Q: The target is a glutaredoxin family protein from Betaproteobacteria: MPSMKLTLLSRSCCHLCSDMEAALAPLVDEFGVELEVLDVDDDAALLEVYDELVPVLLHDGVELCHYFLDVGRVRDHLRAMSSPIARQPSPSPSANGS

The starting nanobody, numbered sequentially along its chain, is: QVQLVESGGGLVQAGGSLRLSCAASGRTFSKYLMAWFRQAPGKEREFVAAVTSDGGTHYADSVKGRFTISRDNAKNTVFLQMNSLKPEDTAVYYCAAIDISSSYGRSYDDYYWGQGTQVTVSS

Predicted complex (target, then binder):
Amino acid sequence: MPSMKLTLLSRSCCHLCSDMEAALAPLVDEFGVELEVLDVDDDAALLEVYDELVPVLLHDGVELCHYFLDVGRVRDHLRAMSSPIARQPSPSPSANGS
Amino acid sequence: QVQLVESGGGLVQAGGSLRLSCAASGRTFSKYLMAWFRQAPGKEREFVAAVTSDGGTHYADSVKGRFTISRDNAKNTVFLQMNSLKPEDTAVYYCAAIDISSSYGRSYDDYYWGQGTQVTVSS
Repeated sequence: MPSMKLTLLSRSCCHLCSDMEAALAPLVDEFGVELEVLDVDDDAALLEVYDELVPVLLHDGVELCHYFLDVGRVRDHLRAMSSPIARQPSPSPSANGS
Repeated sequence: QVQLVESGGGLVQAGGSLRLSCAASGRTFSKYLMAWFRQAPGKEREFVAAVTSDGGTHYADSVKGRFTISRDNAKNTVFLQMNSLKPEDTAVYYCAAIDISSSYGRSYDDYYWGQGTQVTVSS
């Protein structure tokens, strides 16, 4: 099963949105992630928060980028989440086990 | 409505620098996402850089570290500082104003475009 899901907050008839979704496709393929695409105009809570930020790329509710895909940042994030170190519960990989 | 006029293009040797300017007319300049795009001969128009109304910046991977976008809301002007230019940067550069607050009735041609300025980088 894929270990990671990304969420793209989008809307219809949006140039920036369709461009970001297209740019994401190679990363989705490279890392085998699940991409969920949500239309903010279908959800009042999303619209209230994200109306002027669309498109927004999220992982676990945390924004990775908006408007334009930051390929380098997203690739680095996905690599970090796929490594054995990133699967540890500690936020600091240098915490000594002594 | 907003009208955009680019300037500052020209011929430059590889490794050189140019600074593009985009003068905007219109009452609400400070609210637009301002961007630069470019189109090389025989290629599709591509994103280069953008600056939001609050100063956030976005760059295409191909120009990160070499190009800097900025805006001066008092002068209704957007700038693109281009350093370490390469022959592959040769293109017509277009300024764009993008209204990201619209929710309904949008079309793909709601962006406002300038007429472009030629940048030619020789080896």

A: All structures and outcomes discussed here are computed predictions, plausible but unverified by measurement.

Q: Is the D54G mutant predicted to be the better binder?

A: No, it is predicted to be far worse. The binder's Asp54, in CDR2, has no steady contact with the target, yet with glycine the nanobody cannot be placed reliably. Contacts don't explain this; glycine may make the loop too flexible.

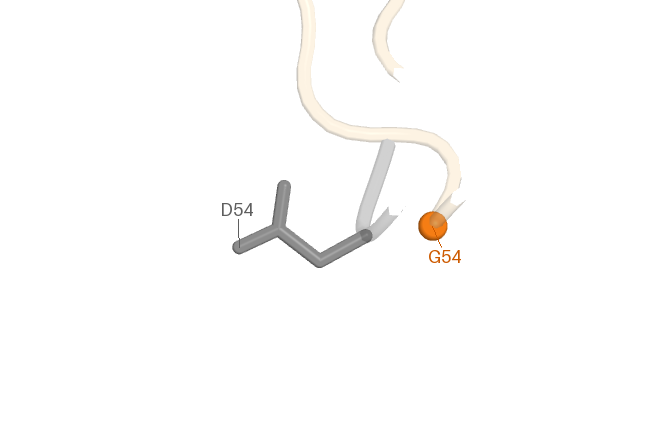
D54G, with no target residue near enough to draw; close-ups show the old side chain in gray, the new in orange and target residues in blue. Throughout, dashed lines are the polar contacts of just the one model drawn; some don't hold up in repeat predictions, and the text doesn't count them.

Q: What is the verdict on H58M/Y108S?

A: Neutral in the prediction, so the starting design remains the current lead. In CDR2, Met58 rests against the target's Tyr67 and Phe68, as histidine does. In CDR3, Tyr108 lies against the target's Cys13 and Cys14, whereas serine only grazes Cys13, and the binder shifts. Both swaps may be harmless, or their effects may cancel.

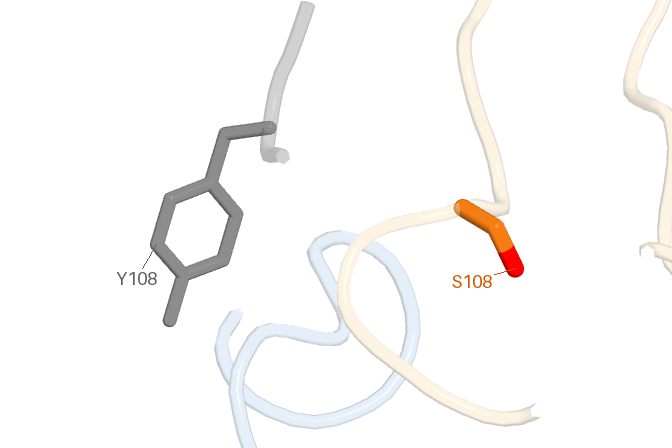
Y108S, with the old binder overlaid on the new pose and no target residue near enough to draw.

Q: If the binder carried A50S, would binding get stronger?

A: No, it is expected to weaken sharply. Ala50 in CDR2 sits against the target's Phe68, and the serine mutant has no dependable binding position. A hydroxyl is a small addition, but burying it beside a nonpolar ring is probably costly.

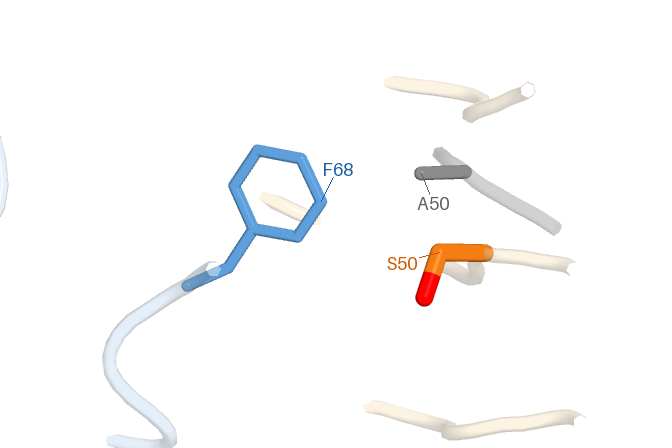
A50S beside the target's Phe68.

Q: Is T52L bad news for binding?

A: Yes, predicted binding is worse. Thr52 in CDR2 leans on the target's Tyr67, while leucine leaves the complex uncertain. Leucine is larger and lacks the hydroxyl, so either shape or lost polarity could be responsible.

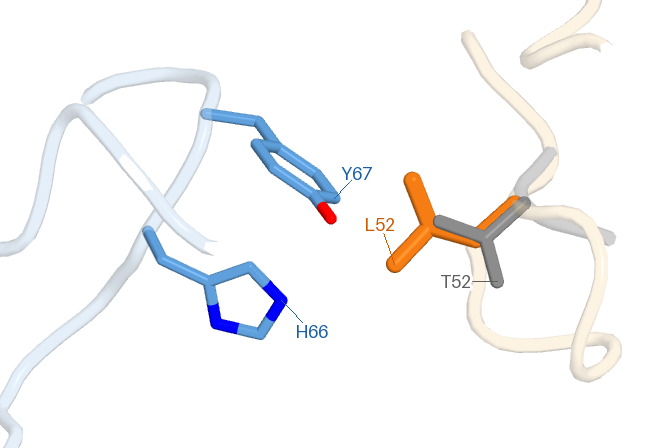
T52L overlaid on the earlier pose, with the target's His66 and Tyr67.

Q: If we make I100K, do we lose affinity?

A: Yes, predicted affinity falls. Ile100 in CDR3 also contacts the target's Tyr67, and with lysine no convincing arrangement emerges. A branched hydrocarbon probably suits that ring better than a flexible, charged chain.

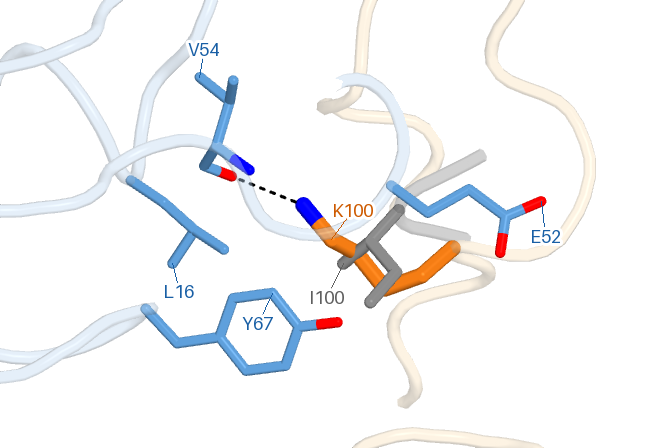
I100K among the target's Leu16, Glu52, Val54 and Tyr67.

Q: Does T52I/R106F bring stronger binding than the current lead?

A: No, modelled binding weakens greatly. In the lead, Thr52 meets the target's Tyr67, and CDR3's Arg106 lies against the target's Arg11 despite their shared positive charge. Phenylalanine would remove that repulsion, but the mutant cannot be positioned with confidence. Both swaps replace polar groups with hydrophobic ones, and their effects can't be separated.

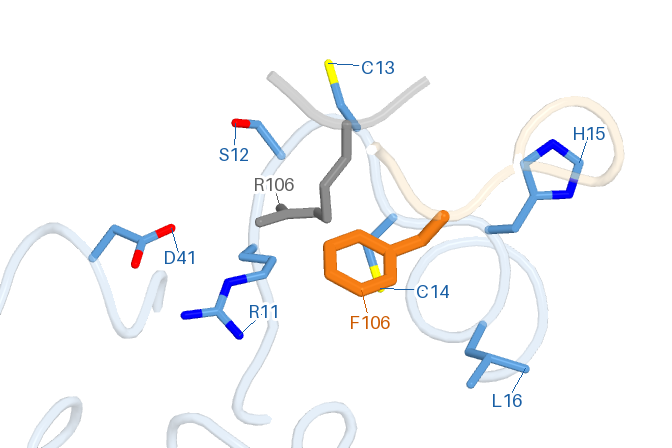
R106F overlaid on the earlier pose, near the target's Arg11, Cys14, His15 and Asp41.

Q: Is S103L predicted to bind better?

A: No, it is predicted to be much worse. Ser103 in CDR3 hydrogen-bonds to the target's Asp51. Leucine cannot do that and would put a greasy group near a carboxylate, which may be why the mutant lacks a well-defined binding position.

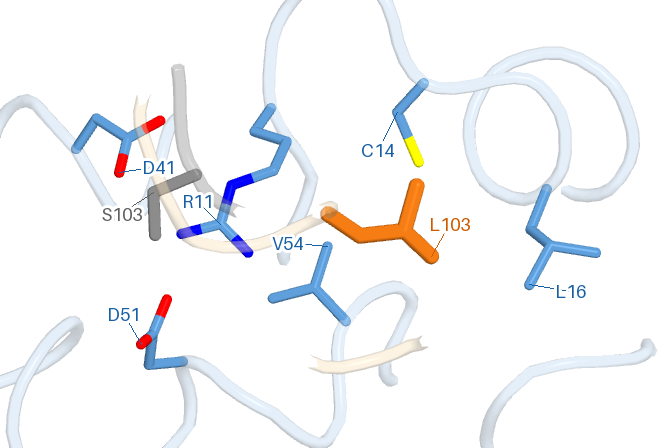
S103L overlaid on the earlier pose, near the target's Arg11, Asp41, Asp51 and Val54.

Q: What is the verdict on T52E/H58Y?

A: Beneficial in the prediction, and this mutant becomes the current lead. The binder's Glu52 keeps threonine's contact with the target's Tyr67. Tyr58 still lies against Tyr67 and Phe68, and adds a hydrogen bond to the target's His66. Elsewhere, the binder's Asp110 gains a hydrogen bond to the target's His15, while Tyr108 leaves Cys14. The added polar contacts may help, but neither swap can take the credit alone.

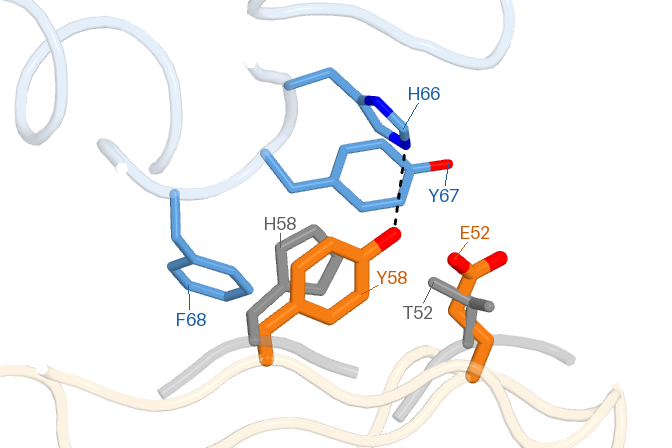
T52E/H58Y with the target's His66, Tyr67 and Phe68.

Q: If the binder carried A50K, would binding get stronger?

A: No, it is predicted to be far weaker. Alanine fits against the target's Phe68, whereas lysine gives no trustworthy complex. Together with the serine result, this suggests that the spot needs something small and nonpolar.

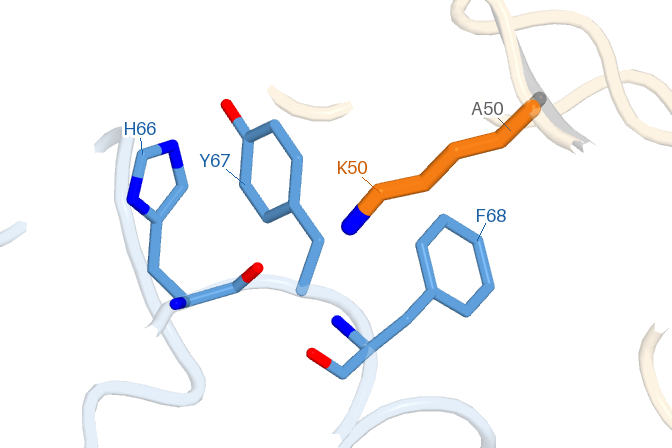
A50K overlaid on the earlier pose, with the target's His66, Tyr67 and Phe68.

Q: Is G105D bad news for binding?

A: No, it is predicted to be neither good nor bad, and it isn't carried forward. Neither glycine nor aspartate at this CDR3 position touches the target consistently. The binder's Asp109 gains contact with the target's His15, and Arg106 comes near the like-charged Arg11, with no evident net effect.

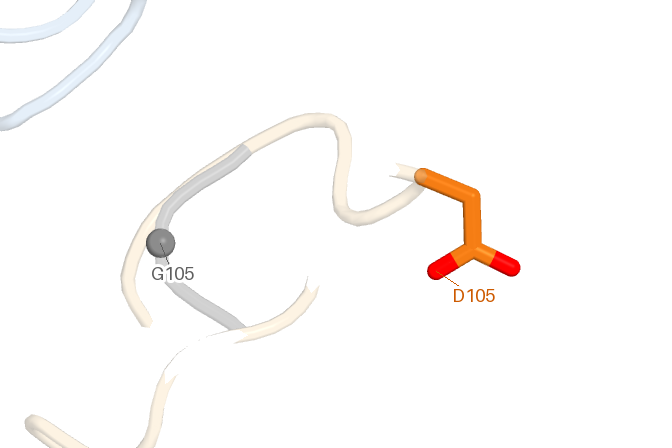
G105D, with the old binder overlaid on the new pose and no target residue near enough to draw.

Q: If we make D110G, do we lose affinity?

A: Yes, computed affinity falls. Asp110 in CDR3 rests on the target's His15 and hydrogen-bonds to both its side chain and its backbone. Glycine keeps none of this, and the binder's Asp61 also loses a hydrogen bond to the backbone of the target's Gly72. Those missing polar contacts plausibly account for the drop.

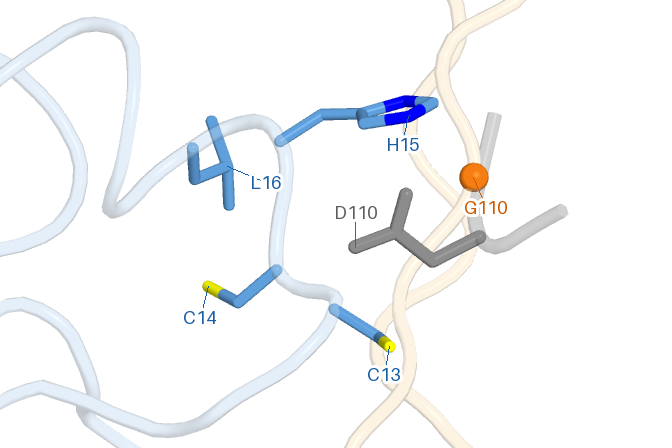
D110G with the target's Cys13, Cys14, His15 and Leu16.

Q: Does Y111W bring stronger binding than the current lead?

A: Yes, stronger binding is predicted, and the lead now carries T52E/H58Y/Y111W. Tyr111 in CDR3 touches the target's His15 and Leu16 and hydrogen-bonds to Asp19; tryptophan keeps only Leu16. The binder shifts, and its Arg106 now meets the target's Cys14 and forms a backbone-to-backbone hydrogen bond with His15, though it also nears Arg11. The binder's Asp61 escapes the like-charged Asp70 but loses its bond to Gly72, and its Ile98 leaves Leu16. The benefit may come from this overall reseating more than from the larger ring's own contacts.

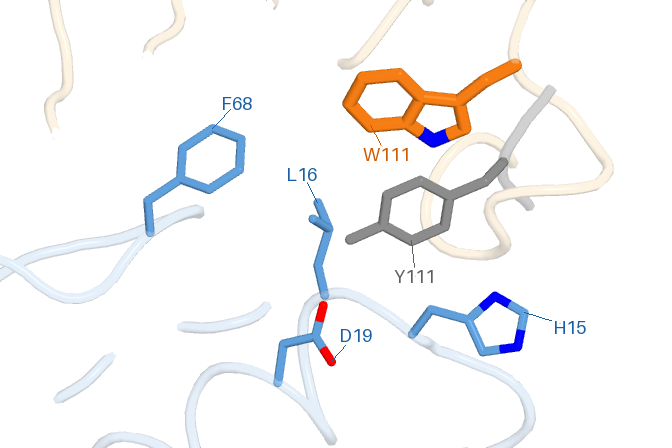
Y111W with the target's His15, Leu16, Asp19 and Phe68.

Q: Is S102A/Y108L predicted to be the better binder?

A: No, it is predicted to be far worse. In the current lead, Tyr108 lies across the target's His15, Leu16 and Asp19, hydrogen-bonding to Asp19 and, through its own backbone, to His15. Leucine holds none of these contacts, and the binder's Arg106 loses Cys14 and His15. Also in CDR3, Ser102 has no steady partner, and alanine merely brushes the target's Asp51. Losing tyrosine looks the likelier cause, though that swap isn't isolated.

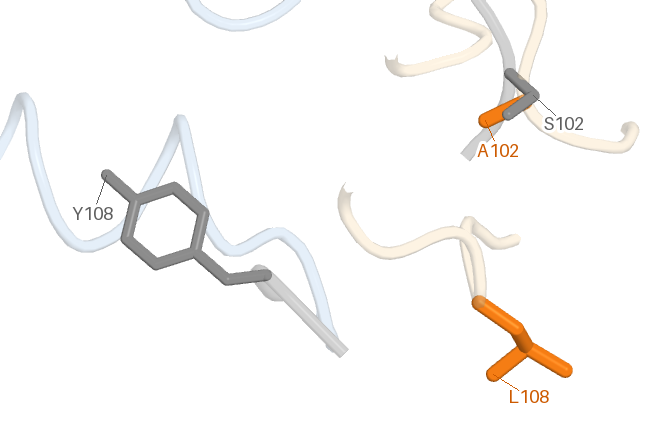
S102A/Y108L, with the old binder overlaid on the new pose and no target residue near enough to draw.

Q: What is the verdict on A50F/W111Y?

A: Strongly detrimental, by prediction. Phe50 reaches the target's His66 and Tyr67 as well as Phe68, and Tyr111 touches His15 as well as Leu16. The binder shifts, bringing its Phe37 onto Phe68 and its Asp61 backbone into a hydrogen bond with Asp70. However, its Tyr58 leaves Tyr67 and Phe68 and trades its hydrogen bond to His66 for simple contact. The bulky Phe50 may displace Tyr58, but the mutant also undoes the favorable tryptophan swap.

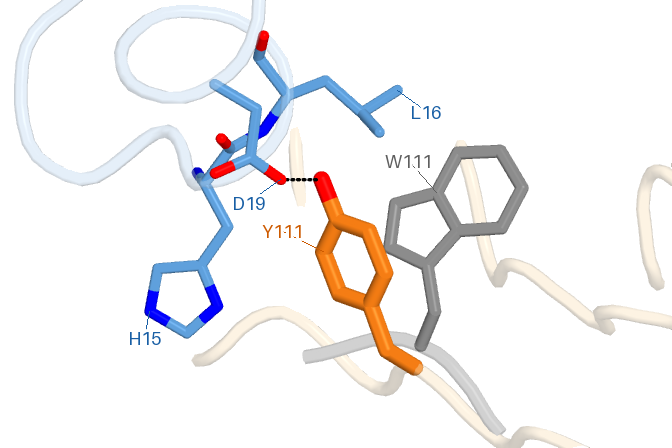
W111Y, with the old binder overlaid on the new pose, beside the target's His15, Leu16 and Asp19.

Q: If the binder carried Y58R, would binding get stronger?

A: No, it is expected to weaken instead. Arginine hydrogen-bonds to the backbone of the target's His66 and Phe68 and touches Phe68 and Asp70, while the binder's Glu52 gains a bond to His66. Tyrosine's contact with Tyr67 and its bond to the His66 side chain are gone. The new bonds apparently don't make up for losing a ring against this aromatic patch.

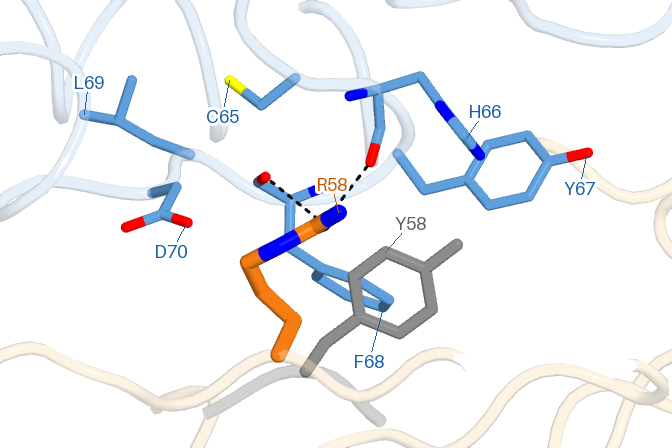
Y58R along the target's Cys65 to Asp70.

Q: Is E52I bad news for binding?

A: Yes, the predicted loss is large. The binder's Glu52 only skims the target's His66 and Tyr67, while isoleucine settles against Tyr67, so contacts alone don't explain it. Still, every mutant with leucine or isoleucine here fares poorly, suggesting a preference for a polar side chain.

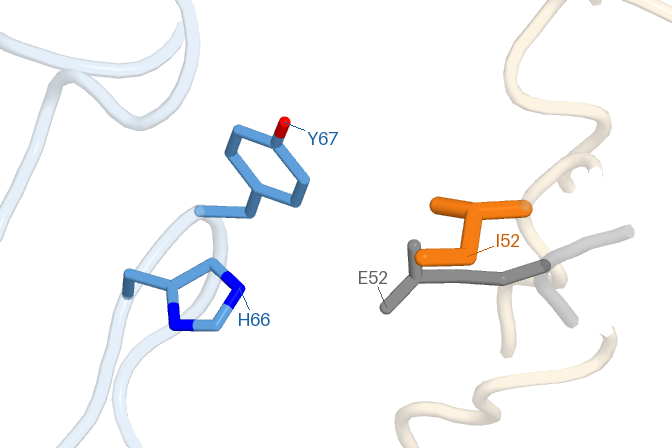
E52I beside the target's His66 and Tyr67.

Q: If we make Y58F/D109N, do we lose affinity?

A: Yes, modelled affinity falls. Phe58 contacts the target's His66, Tyr67 and Phe68 but loses tyrosine's hydrogen bond to His66, although the binder's Glu52 picks one up. In CDR3, Asp109 has a faint contact with the target's His15 that asparagine doesn't maintain. Either the missing hydroxyl or the missing charge could matter.

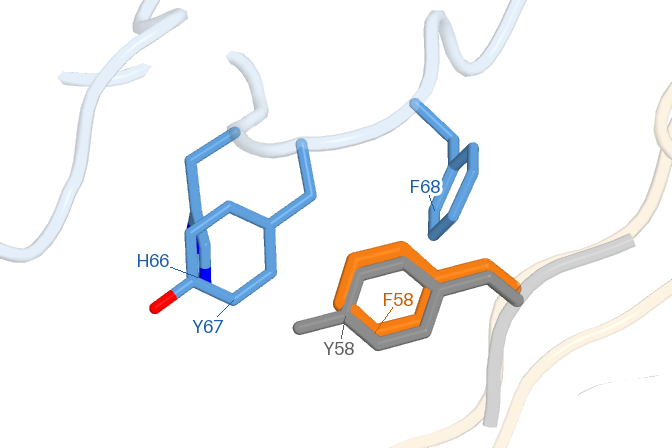
Y58F with the target's His66, Tyr67 and Phe68.

Q: Does Y58H bring stronger binding than the current lead?

A: Yes, predicted binding is stronger, and this return to the original histidine is kept. His58 lies against the target's His66, Tyr67 and Phe68, hydrogen-bonding to the backbone of His66 where tyrosine bonds to its side chain. The binder's Glu52 now touches and hydrogen-bonds to His66, and its Ser101 meets the target's own Glu52. A compact polar ring may let both CDR2 residues engage His66 while preserving the aromatic contacts.

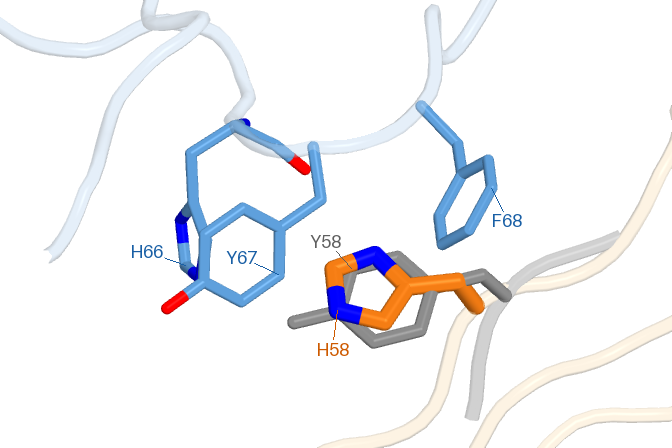
Y58H with the target's His66, Tyr67 and Phe68.

Q: Which design comes out best overall?

A: The one carrying T52E/Y111W, which has a confidently modelled interface and is predicted to bind far better than the start. Its sequence is: QVQLVESGGGLVQAGGSLRLSCAASGRTFSKYLMAWFRQAPGKEREFVAAVESDGGTHYADSVKGRFTISRDNAKNTVFLQMNSLKPEDTAVYYCAAIDISSSYGRSYDDWYWGQGTQVTVSS

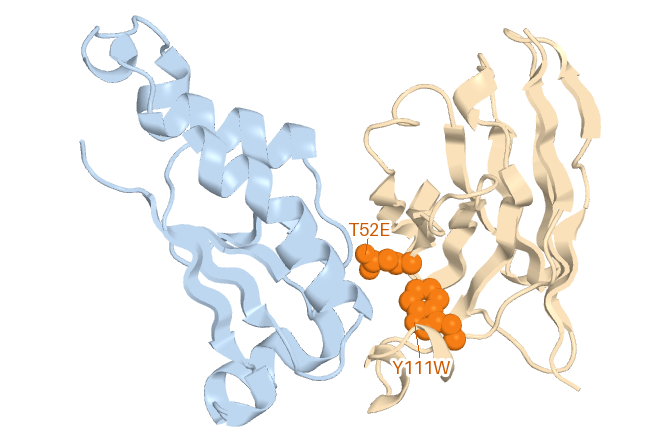
The whole final complex, with the target pale blue, the binder pale orange and the side chains changed by T52E/Y111W as orange spheres.

Q: What does this target want from a binder?

A: The predictions favor close cover of the target's Tyr67 and Phe68 by the binder's Leu33, Phe47, Ala50, His58 and Ile100. Position 50 does best small and nonpolar, 100 hydrophobic, and 58 as a ring that can hydrogen-bond, with histidine ahead of tyrosine. Position 52 appears to need polarity, with glutamate reaching the target's His66. The framework's Lys64 adds a salt bridge to the target's Asp70.

Along the target's Cys14 to Asp19, they favor Trp111 against Leu16, Tyr108 hydrogen-bonded to His15 and Asp19, and the Arg106 backbone paired with His15.

They argue against polarity or bulk at binder position 50, leucine or isoleucine at 52, lysine at 100, arginine at 58, leucine at 103, and glycine at 54 or 110. Extra contacts alone don't ensure better predicted binding, and a residue that makes none can still matter.